Engineer: The site I'm looking at centres on an exposed tryptophan, a broad aromatic surface with acidic side chains nearby. It belongs to a MarR family transcriptional regulator from Methanobrevibacter, and the binder is an 80-residue helical miniprotein.
Target: MKIKPTEDEIWGNIGYIKISQSRYKTLKCLSSENLMPTEISKKTRLTPAQVSVALKDMKKKRIVRCMNEEAAKGRIYQCTDLGLRIIETLDETGFNPKD
Starting binder: NKKKFSKKQRKAIEKEARREREYELMKQAYKEFKRQVPNGNRKDMIEFFKIFFKLLEEEPNMDDDKMIEKALKIFFKKRQ

Predicted starting complex, target first:
């Protein structure tokens, strides 16, 4: 059963994403497609370590999830409903990160 | 305290401190907007944060409470 994210959850997390270029870039990639960490690293030009940390951090906060947790290799991540709402909200506020 | 860290390490520590301050500041701004505009909808909150993010970009060293107050004043002026 999926619970719709509340405004408190969404707004409580926009800062968490905004302050980290690694989190933002990783989440932005996942907002449009499901990806493996190596694919995220290629698309964002983040190092594999940066992607790994960002995914771990955002997974703990239920901003992203792994679609195949039991896989030893080829774990595919996706944006949760909360993650999508955070990215949409950041876009609506006109946030534009610089490299 | 700074003598124990390299220039690169000091910059990393300072960057992290600014990020932590910014995160806490955004949480404070959200809470204060809800307190001042209890019946505000999502569009109201988005407008407030557009103002707030612009202030944060343009005057990053402004006192936290004053930044929130200024953003609220601008928000209320636009609604007149």
């Amino acid at each position: 059963m999926k619970i719709k994210p509340t405004e408190d959850e969404i707004w409580g997390n926009i800062g968490y994403i905004k302050i980290s270029q690694s989190r933002y870039k990783t989440l932005k990639c996942l907002s449009s497609e499901n990806l493996m960490p190596t694919e995220i690293s290629k698309k964002t030009r983040l190092t594999p370590a940066q992607v790994s940390v960002a995914l771990k951090d955002m997974k703990k906060k239920r901003i992203v999830r792994c679609m195949n947790e039991e896989a030893a290799k080829g774990r595919i991540y996706q944006c949760t409903d909360l993650g999508l709402r955070i990215i949409e909200t950041l876009d609506e506020t006109g946030f534009n990160p610089k490299d | 305290n700074k003598k124990k860290f390299s220039k690169k390490q000091r910059k990393a520590i300072e960057k992290e401190a600014r990020r932590e301050r910014e995160y806490e500041l955004m949480k404070q701004a959200y809470k204060e907007f809800k307190r001042q505009v209890p019946n505000g909808n999502r569009k109201d909150m988005i407008e407030f944060f557009k103002i707030f993010f612009k202030l944060l970009e343009e005057e990053p060293n402004m006192d936290d409470d004053k930044m929130i107050e200024k953003a609220l004043k601008i928000f209320f002026k636009k609604r007149q």
How does the binder sit there?

Analyst: The tryptophan is the target's Trp11. Binder helix 2 covers it with Met45, Ile46 and Phe49, while Tyr30 from helix 1 packs on it and hydrogen-bonds to the target's Asp8. Further along helix 1, Glu22 pairs with the target's Lys18. Every structure and every binding effect discussed here is computed; none has been measured.

Engineer: Take Glu22 first. It forms a salt bridge with the target's Lys18 and packs on Ile19. Does E22Q leave binding intact?

Analyst: No, the mutation is predicted to impair binding. Gln22 keeps only marginal contact with Lys18 and Ile19. Glutamine is close to glutamate in size but carries no charge, so the lost salt bridge is the likely reason. The parent stays as it is.

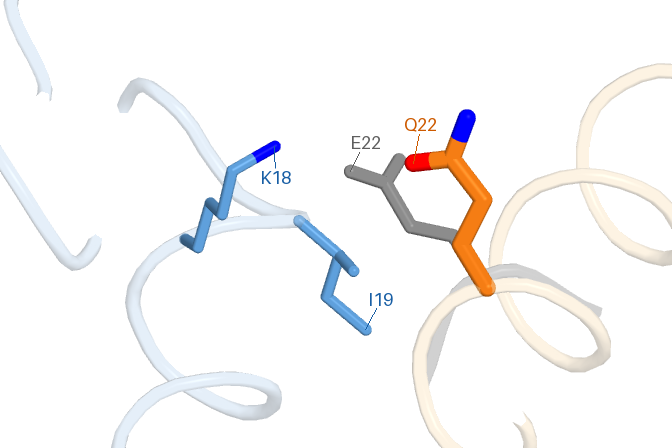
In this close-up of E22Q, the old side chain is gray, the new one orange, and the target's Lys18 and Ile19 blue. In every panel, a dashed line is a polar contact in that particular model; some don't hold up in repeat predictions, and the text doesn't count them.

Engineer: Assess whether the E22Q/R42K/D44E/I46K mutant is likely to gain or lose affinity. Arg42 bridges the target's Glu7 and Glu92, Ile46 packs on Trp11, Glu92 and Thr93, and Asp44 touches nothing.

Analyst: Likely to lose affinity, and by a large margin in the predictions. The model finds no dependable placement for this mutant, so its new contacts can't be read. A charged lysine replacing greasy Ile46 beside Trp11 is a plausible contributor, but the four mutations aren't separated. The parent is unchanged.

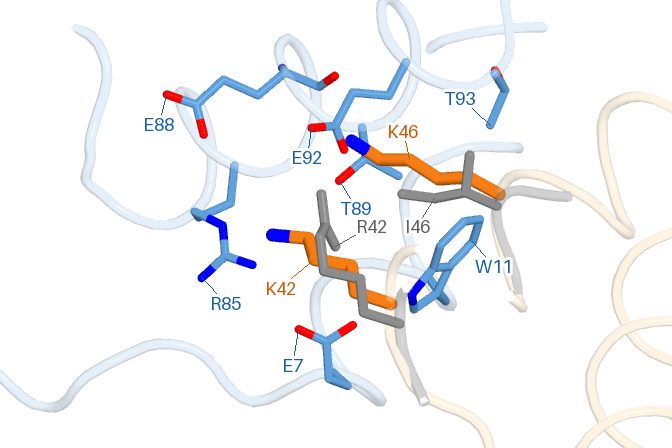
R42K and I46K, laid onto the earlier design's pose, with the target's Glu7, Trp11, Arg85, Glu88, Thr89, Glu92 and Thr93.

Engineer: Next is F49M/K50A on helix 2. Phe49 packs on the target's Trp11 and Ile14, and Lys50 on Thr93. Does this pair reduce how well the binder holds on?

Analyst: No, the predicted hold becomes firmer, so both mutations carry forward. Met49 stays on Trp11 but leaves Ile14, and Ala50 still packs on Thr93. On helix 1, Tyr23 gains a hydrogen bond to the backbone of Gly12, though Glu22 loses its salt bridge. Perhaps the small, uncharged alanine suits Thr93 better, but the pair can't be split here.

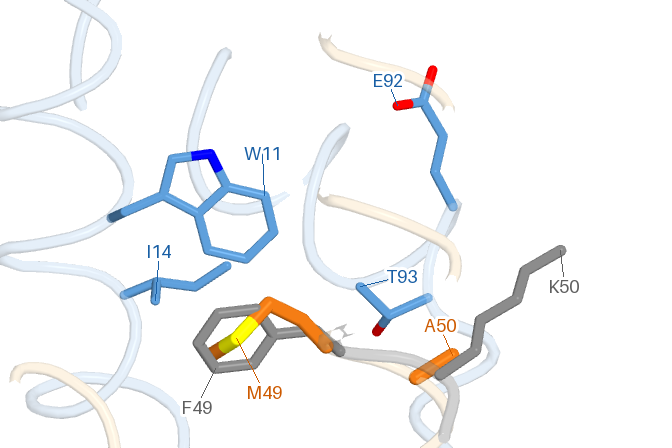
F49M and K50A, with the target's Trp11, Ile14, Glu92 and Thr93.

Engineer: Report the expected binding outcome of R19K/Y23R/Y30F/L56Y relative to this new parent. Arg19 and Tyr23 both hydrogen-bond to target backbone, at Ile19 and Gly12, Tyr30 bonds to Asp8, and Leu56 hardly meets Lys18.

Analyst: Likely impaired, and severely, in the predictions. All three hydrogen bonds vanish. Lys19 and Phe30 keep only packing, on Ile19 and Trp11, and Arg23 lies near the target's like-charged Lys61. Glu22 does regain its salt bridge. Lost polar contacts probably outweigh that, with no single mutation identifiable as the cause. The parent stands.

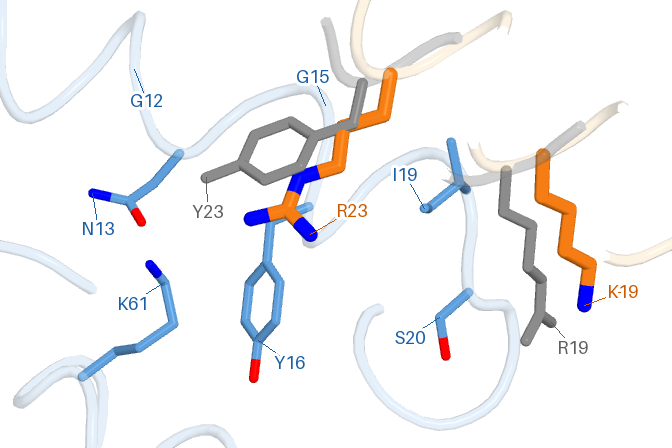
Y23R and R19K, with the target's Gly12, Asn13, Gly15, Tyr16, Ile19, Ser20 and Lys61.

Engineer: In a hypothetical where the parent acquires R19Y/F53E, which direction does binding move? Arg19 still sits at the target's Ile19, and Phe53 packs on Lys18 and Thr93.

Analyst: Downward, most likely, and a long way. Again no trustworthy pose emerges, so the contacts can't explain the prediction in detail. Glu53 gives up the greasy surface of Phe53, a reasonable suspect, but R19Y comes with it. Neither mutation is kept.

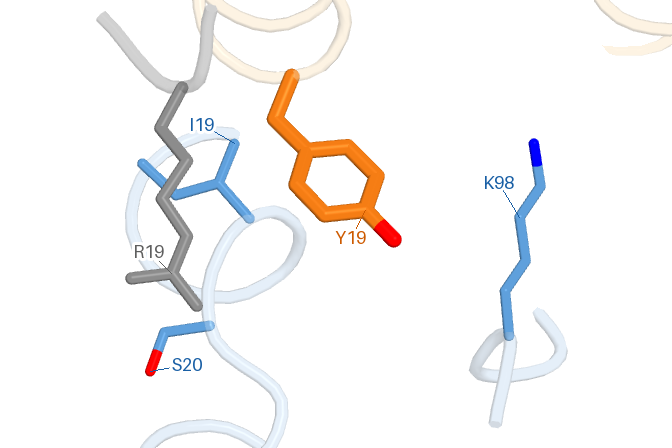
R19Y, with the target's Ile19, Ser20 and Lys98.

Engineer: Met26 packs on the target's Gly15 and Lys18 from the middle of helix 1. Does M26I leave binding intact?

Analyst: Yes, and it is predicted to improve it, so Ile26 joins the parent. Ile26 itself makes only light contact with Ile14, Gly15 and Lys18. The clearer change is next door, where Glu22 recovers its salt bridge with Lys18 and its packing on Ile19. The shorter side chain may leave room for that.

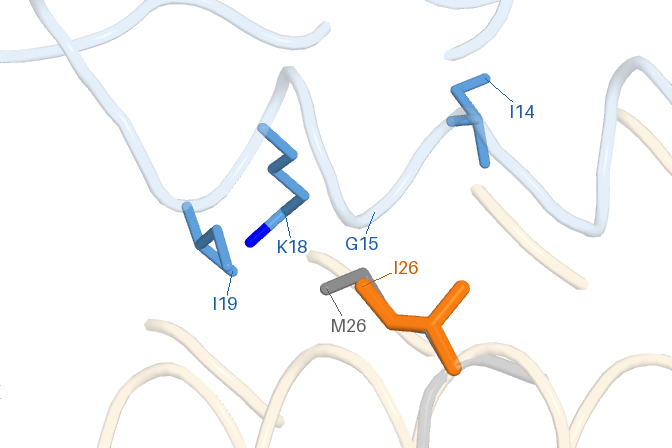
M26I, with the target's Ile14, Gly15, Lys18 and Ile19.

Engineer: Assess whether R18A/R19K/Y23D/R42H is likely to gain or lose affinity. Arg18 touches nothing. Arg19 bonds to the target's Ile19 and Ser20 but sits near its Arg23. Tyr23 bonds to Gly12 and Lys61, and Arg42 bridges Glu7 and Glu92 with Arg85 close by.

Analyst: Likely to gain affinity, and all four mutations carry forward. Lys19 keeps its packing on Ile19, and Asp23 hydrogen-bonds to the backbone of Tyr16. His42 gives up the salt bridges but bonds to Glu7 and packs on Glu7, Trp11 and Thr89. Easing the like-charge crowding around Arg19 and Arg42 may help, though the predicted gain belongs to the set.

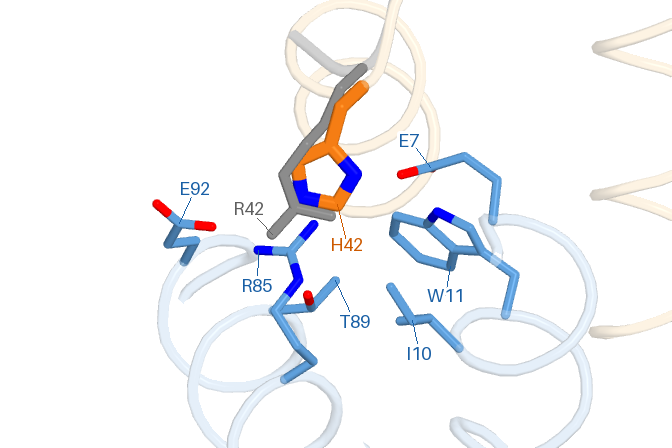
R42H, with the target's Glu7, Ile10, Trp11, Arg85, Thr89 and Glu92.

Engineer: Does E22M/M45S reduce how well the binder holds onto the target? Glu22 has its salt bridge with Lys18, and Met45 packs on Trp11.

Analyst: Yes, the hold is predicted to weaken. Met22 still packs on Ile19 but cannot pair with Lys18, and Ser45 stays against Trp11 with a smaller, more polar side chain. Tyr30 also loses its bond to the backbone of Asp8. The missing charge fits the earlier E22Q result, but M45S may share the blame. The parent holds.

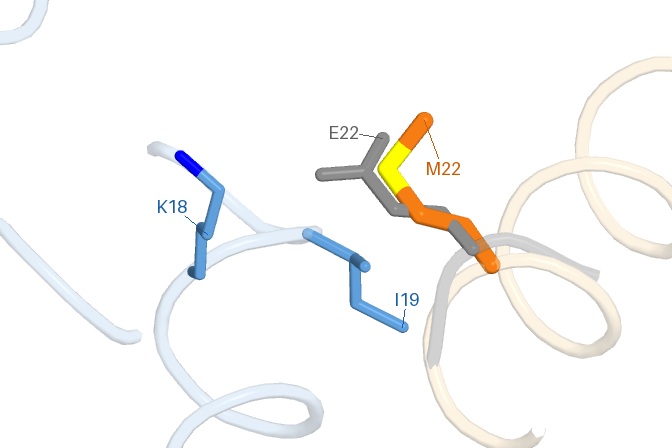
E22M, with the target's Lys18 and Ile19.

Engineer: Report the expected outcome of K27N/I46V relative to the parent. Lys27 only grazes the target's Gly12, while Ile46 packs on Trp11, Glu92 and Thr93.

Analyst: Likely comparable to the parent, which is retained. Val46 keeps all three of isoleucine's contacts, and Asn27 remains peripheral, grazing Trp11 and Gly12. Valine is just slightly smaller and equally greasy, which probably explains the flat prediction.

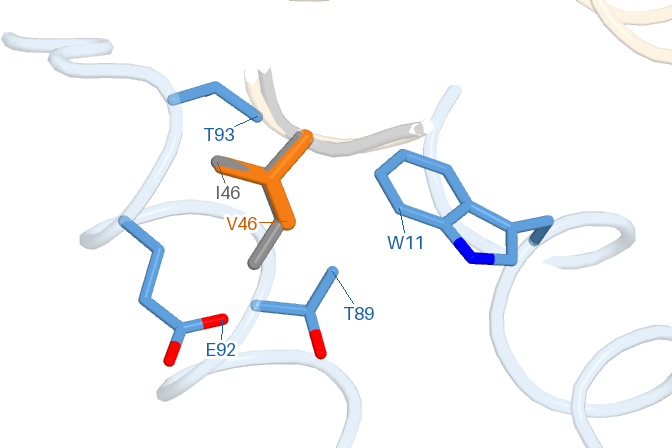
I46V, with the target's Trp11, Thr89, Glu92 and Thr93.

Engineer: Staying at that position, suppose the parent acquires I46Y alone. Which way does binding move?

Analyst: Downward, most likely, and steeply. Tyr46 gains a hydrogen bond to the target's Thr89 but loses Thr93. Elsewhere, His42 lets go of Glu7 and Asp23 leaves Ile19. The likely problem is size: a bulky ring here seems to disturb its neighbours, and the new bond doesn't compensate in the prediction. Ile46 stays.

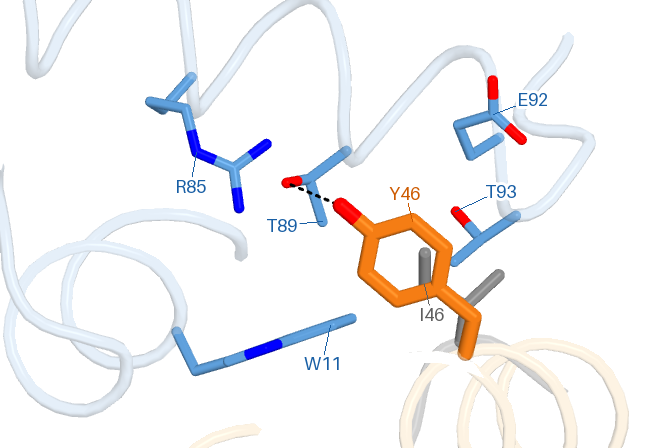
I46Y, with the target's Trp11, Arg85, Thr89, Glu92 and Thr93.

Engineer: Does I26N/I46V leave binding intact? Ile26 lies lightly against the target's Gly15 and Lys18.

Analyst: No, it is predicted to impair binding. Asn26 packs on Gly15 but drops Lys18, while Val46 again keeps its contacts. Since I46V is harmless alongside K27N, suspicion falls on I26N, perhaps because a polar side chain suits this spot poorly. The contacts alone don't settle it. The parent is unchanged.

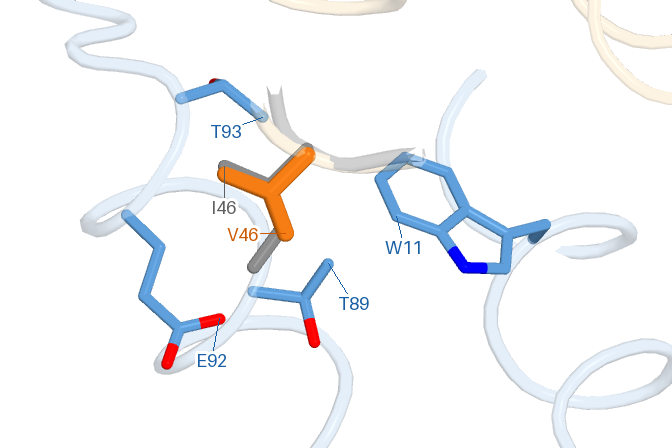
I46V, from the mutant that also carries I26N, with the target's Trp11, Thr89, Glu92 and Thr93.

Engineer: Assess whether M49F, which restores the original phenylalanine, is likely to gain or lose affinity. Met49 packs on Trp11.

Analyst: Likely neither; the predicted affinity holds. Phe49 also packs on Trp11, and both side chains are large and greasy, so either probably serves. The parent keeps Met49.

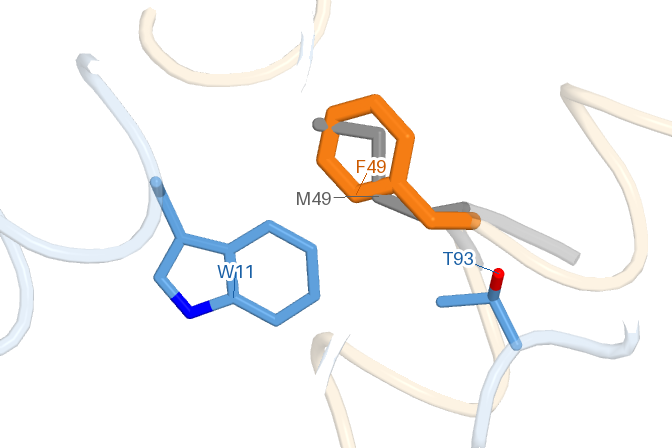
M49F, with the target's Trp11 and Thr93.

Engineer: Does E22Y/Y30F/I46T/M49F reduce the binder's hold? It alters the Lys18 salt bridge, the Asp8 hydrogen bond and two residues on Trp11.

Analyst: Yes, the predicted hold drops sharply, and no reliable pose remains to inspect. M49F is neutral by itself, so the damage probably lies in the other three or their combination. Losing both the charge of Glu22 and the hydroxyl of Tyr30 is a fair suspicion. None is adopted.

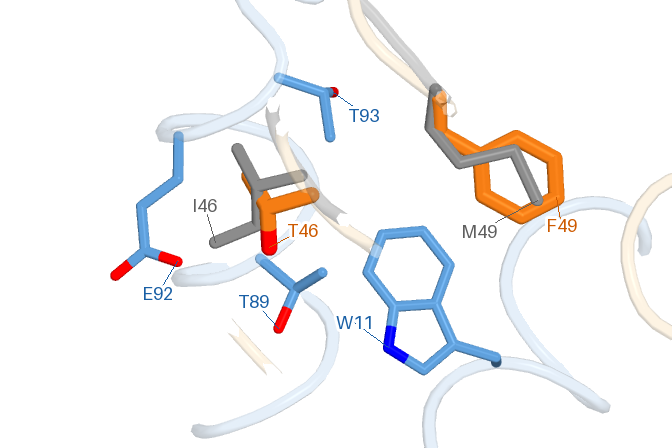
I46T and M49F, with the target's Trp11, Thr89, Glu92 and Thr93.

Engineer: Report the expected outcome of K19W relative to the parent. Lys19 packs on the target's Ile19.

Analyst: Likely impaired. Trp19 still packs on Ile19 and even adds a hydrogen bond to its backbone, so the contacts don't explain the predicted loss. The bulk of tryptophan may be awkward here. Lys19 remains.

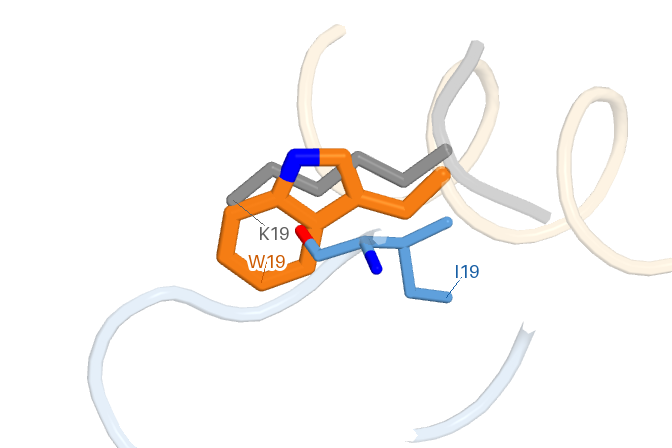
K19W, with the target's Ile19.

Engineer: If the parent acquires E14L/D64N, on helices 1 and 3, where does binding go?

Analyst: Probably nowhere; the prediction stays flat. Neither position touches the target before or after, which likely explains it. The parent is kept.

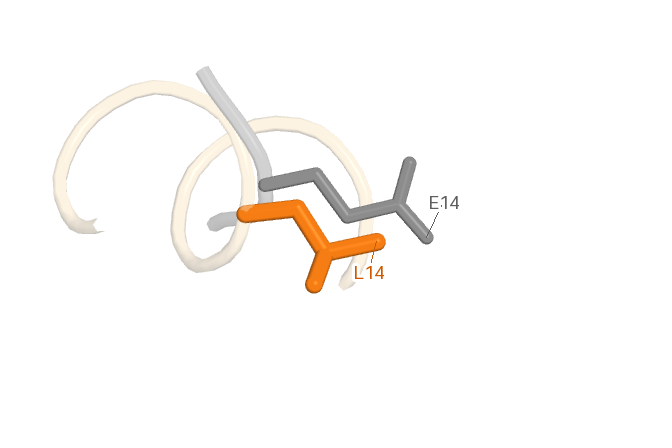
E14L, with no target residue close enough to be drawn.

Engineer: Does M67Q/K78R, both on helix 3, leave binding intact?

Analyst: Yes, essentially untouched, as predicted. Both residues lie away from the target, so neither change has a contact to alter. The parent stays.

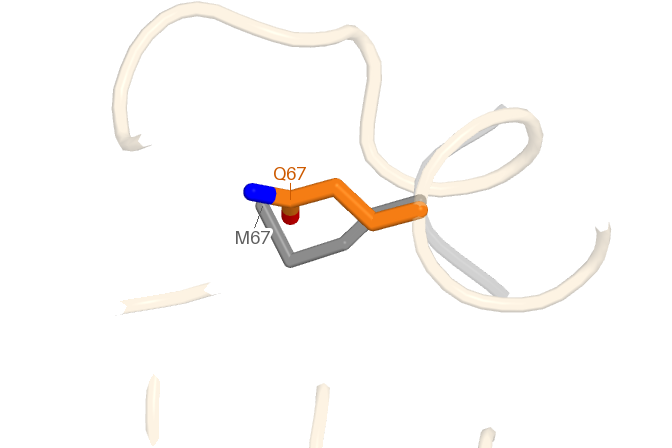
M67Q, with no target residue close enough to be drawn.

Engineer: Assess K7P/N41T, on helix 1 and in a loop. Is affinity likely to rise or fall?

Analyst: Likely neither. Both sites are again clear of the target, and the modelled binding tolerates even a proline at position 7. The parent is unchanged.

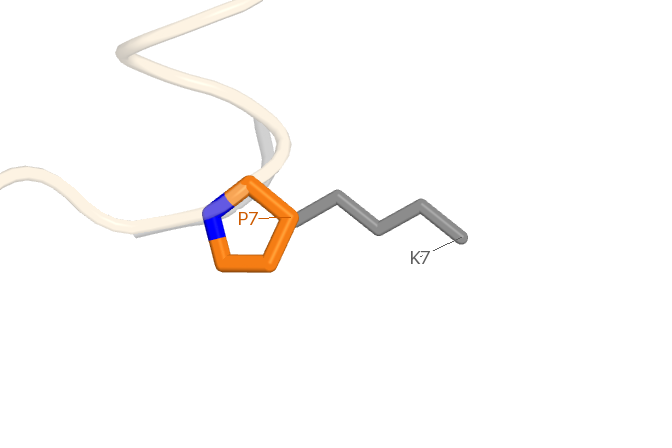
K7P, with no target residue close enough to be drawn.

Engineer: His42 bonds to the target's Glu7 and packs on Glu7, Trp11 and Thr89. Does H42Q reduce the hold?

Analyst: No, the predicted hold is unaffected. Gln42 bonds to Arg85 instead, and the binder's Lys34 switches its salt bridge from Asp8 to Glu7. One polar side chain replaces another, and such substitute contacts may balance the losses. His42 stays in the parent.

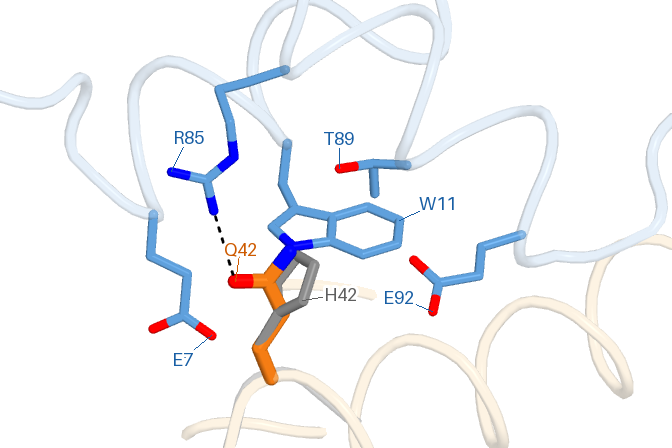
H42Q, with the target's Glu7, Trp11, Arg85, Thr89 and Glu92.

Engineer: Report the expected outcome of Y30M relative to the parent. Tyr30 bonds to the side chain and backbone of Asp8 and packs on Asp8 and Trp11.

Analyst: Likely impaired, by a large margin. Met30 still packs on Trp11 but loses every contact with Asp8. Methionine has no hydroxyl to hydrogen-bond, which is the likely reason. The mutation is dropped.

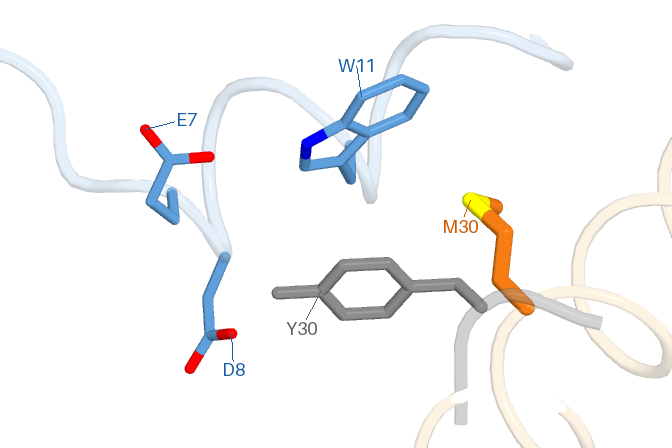
Y30M, with the target's Glu7, Asp8 and Trp11.

Engineer: Which design stands at the end?

Analyst: The parent carrying R18A/R19K/Y23D/M26I/R42H/F49M/K50A, predicted to bind far better than the start.
Final binder: NKKKFSKKQRKAIEKEAAKEREDELIKQAYKEFKRQVPNGNHKDMIEFMAIFFKLLEEEPNMDDDKMIEKALKIFFKKRQ

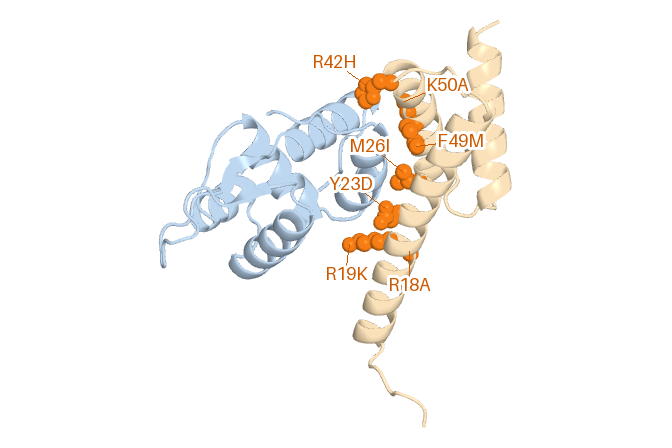
The whole final complex, target pale blue and binder pale orange, with side chains that differ from the start as orange spheres.

Engineer: So what does this target want from a binder?

Analyst: The predictions favor a tyrosine at position 30, greasy enough for Trp11 and able to hydrogen-bond to Asp8; methionine alone costs a great deal. They favor glutamate at 22 to pair with Lys18, since neutral glutamine alone weakens binding. Position 46 wants a compact, greasy side chain: isoleucine or valine serves, tyrosine is too much, and lysine and threonine appear only in failing combinations.

Position 49 accepts methionine or phenylalanine against Trp11. Isoleucine suits 26, where asparagine looks doubtful. Position 42 takes histidine or glutamine. Lysine at 19, aspartate at 23 and alanine at 50 belong to improved sets, so their separate worth is unproven, though tryptophan at 19 is disfavored. Keeping Phe53 and Met45 is prudent, as their replacements were modelled only alongside other mutations. Avoid giving up the charge facing Lys18 or the hydroxyl facing Asp8, and don't expect much from positions that never touch the target.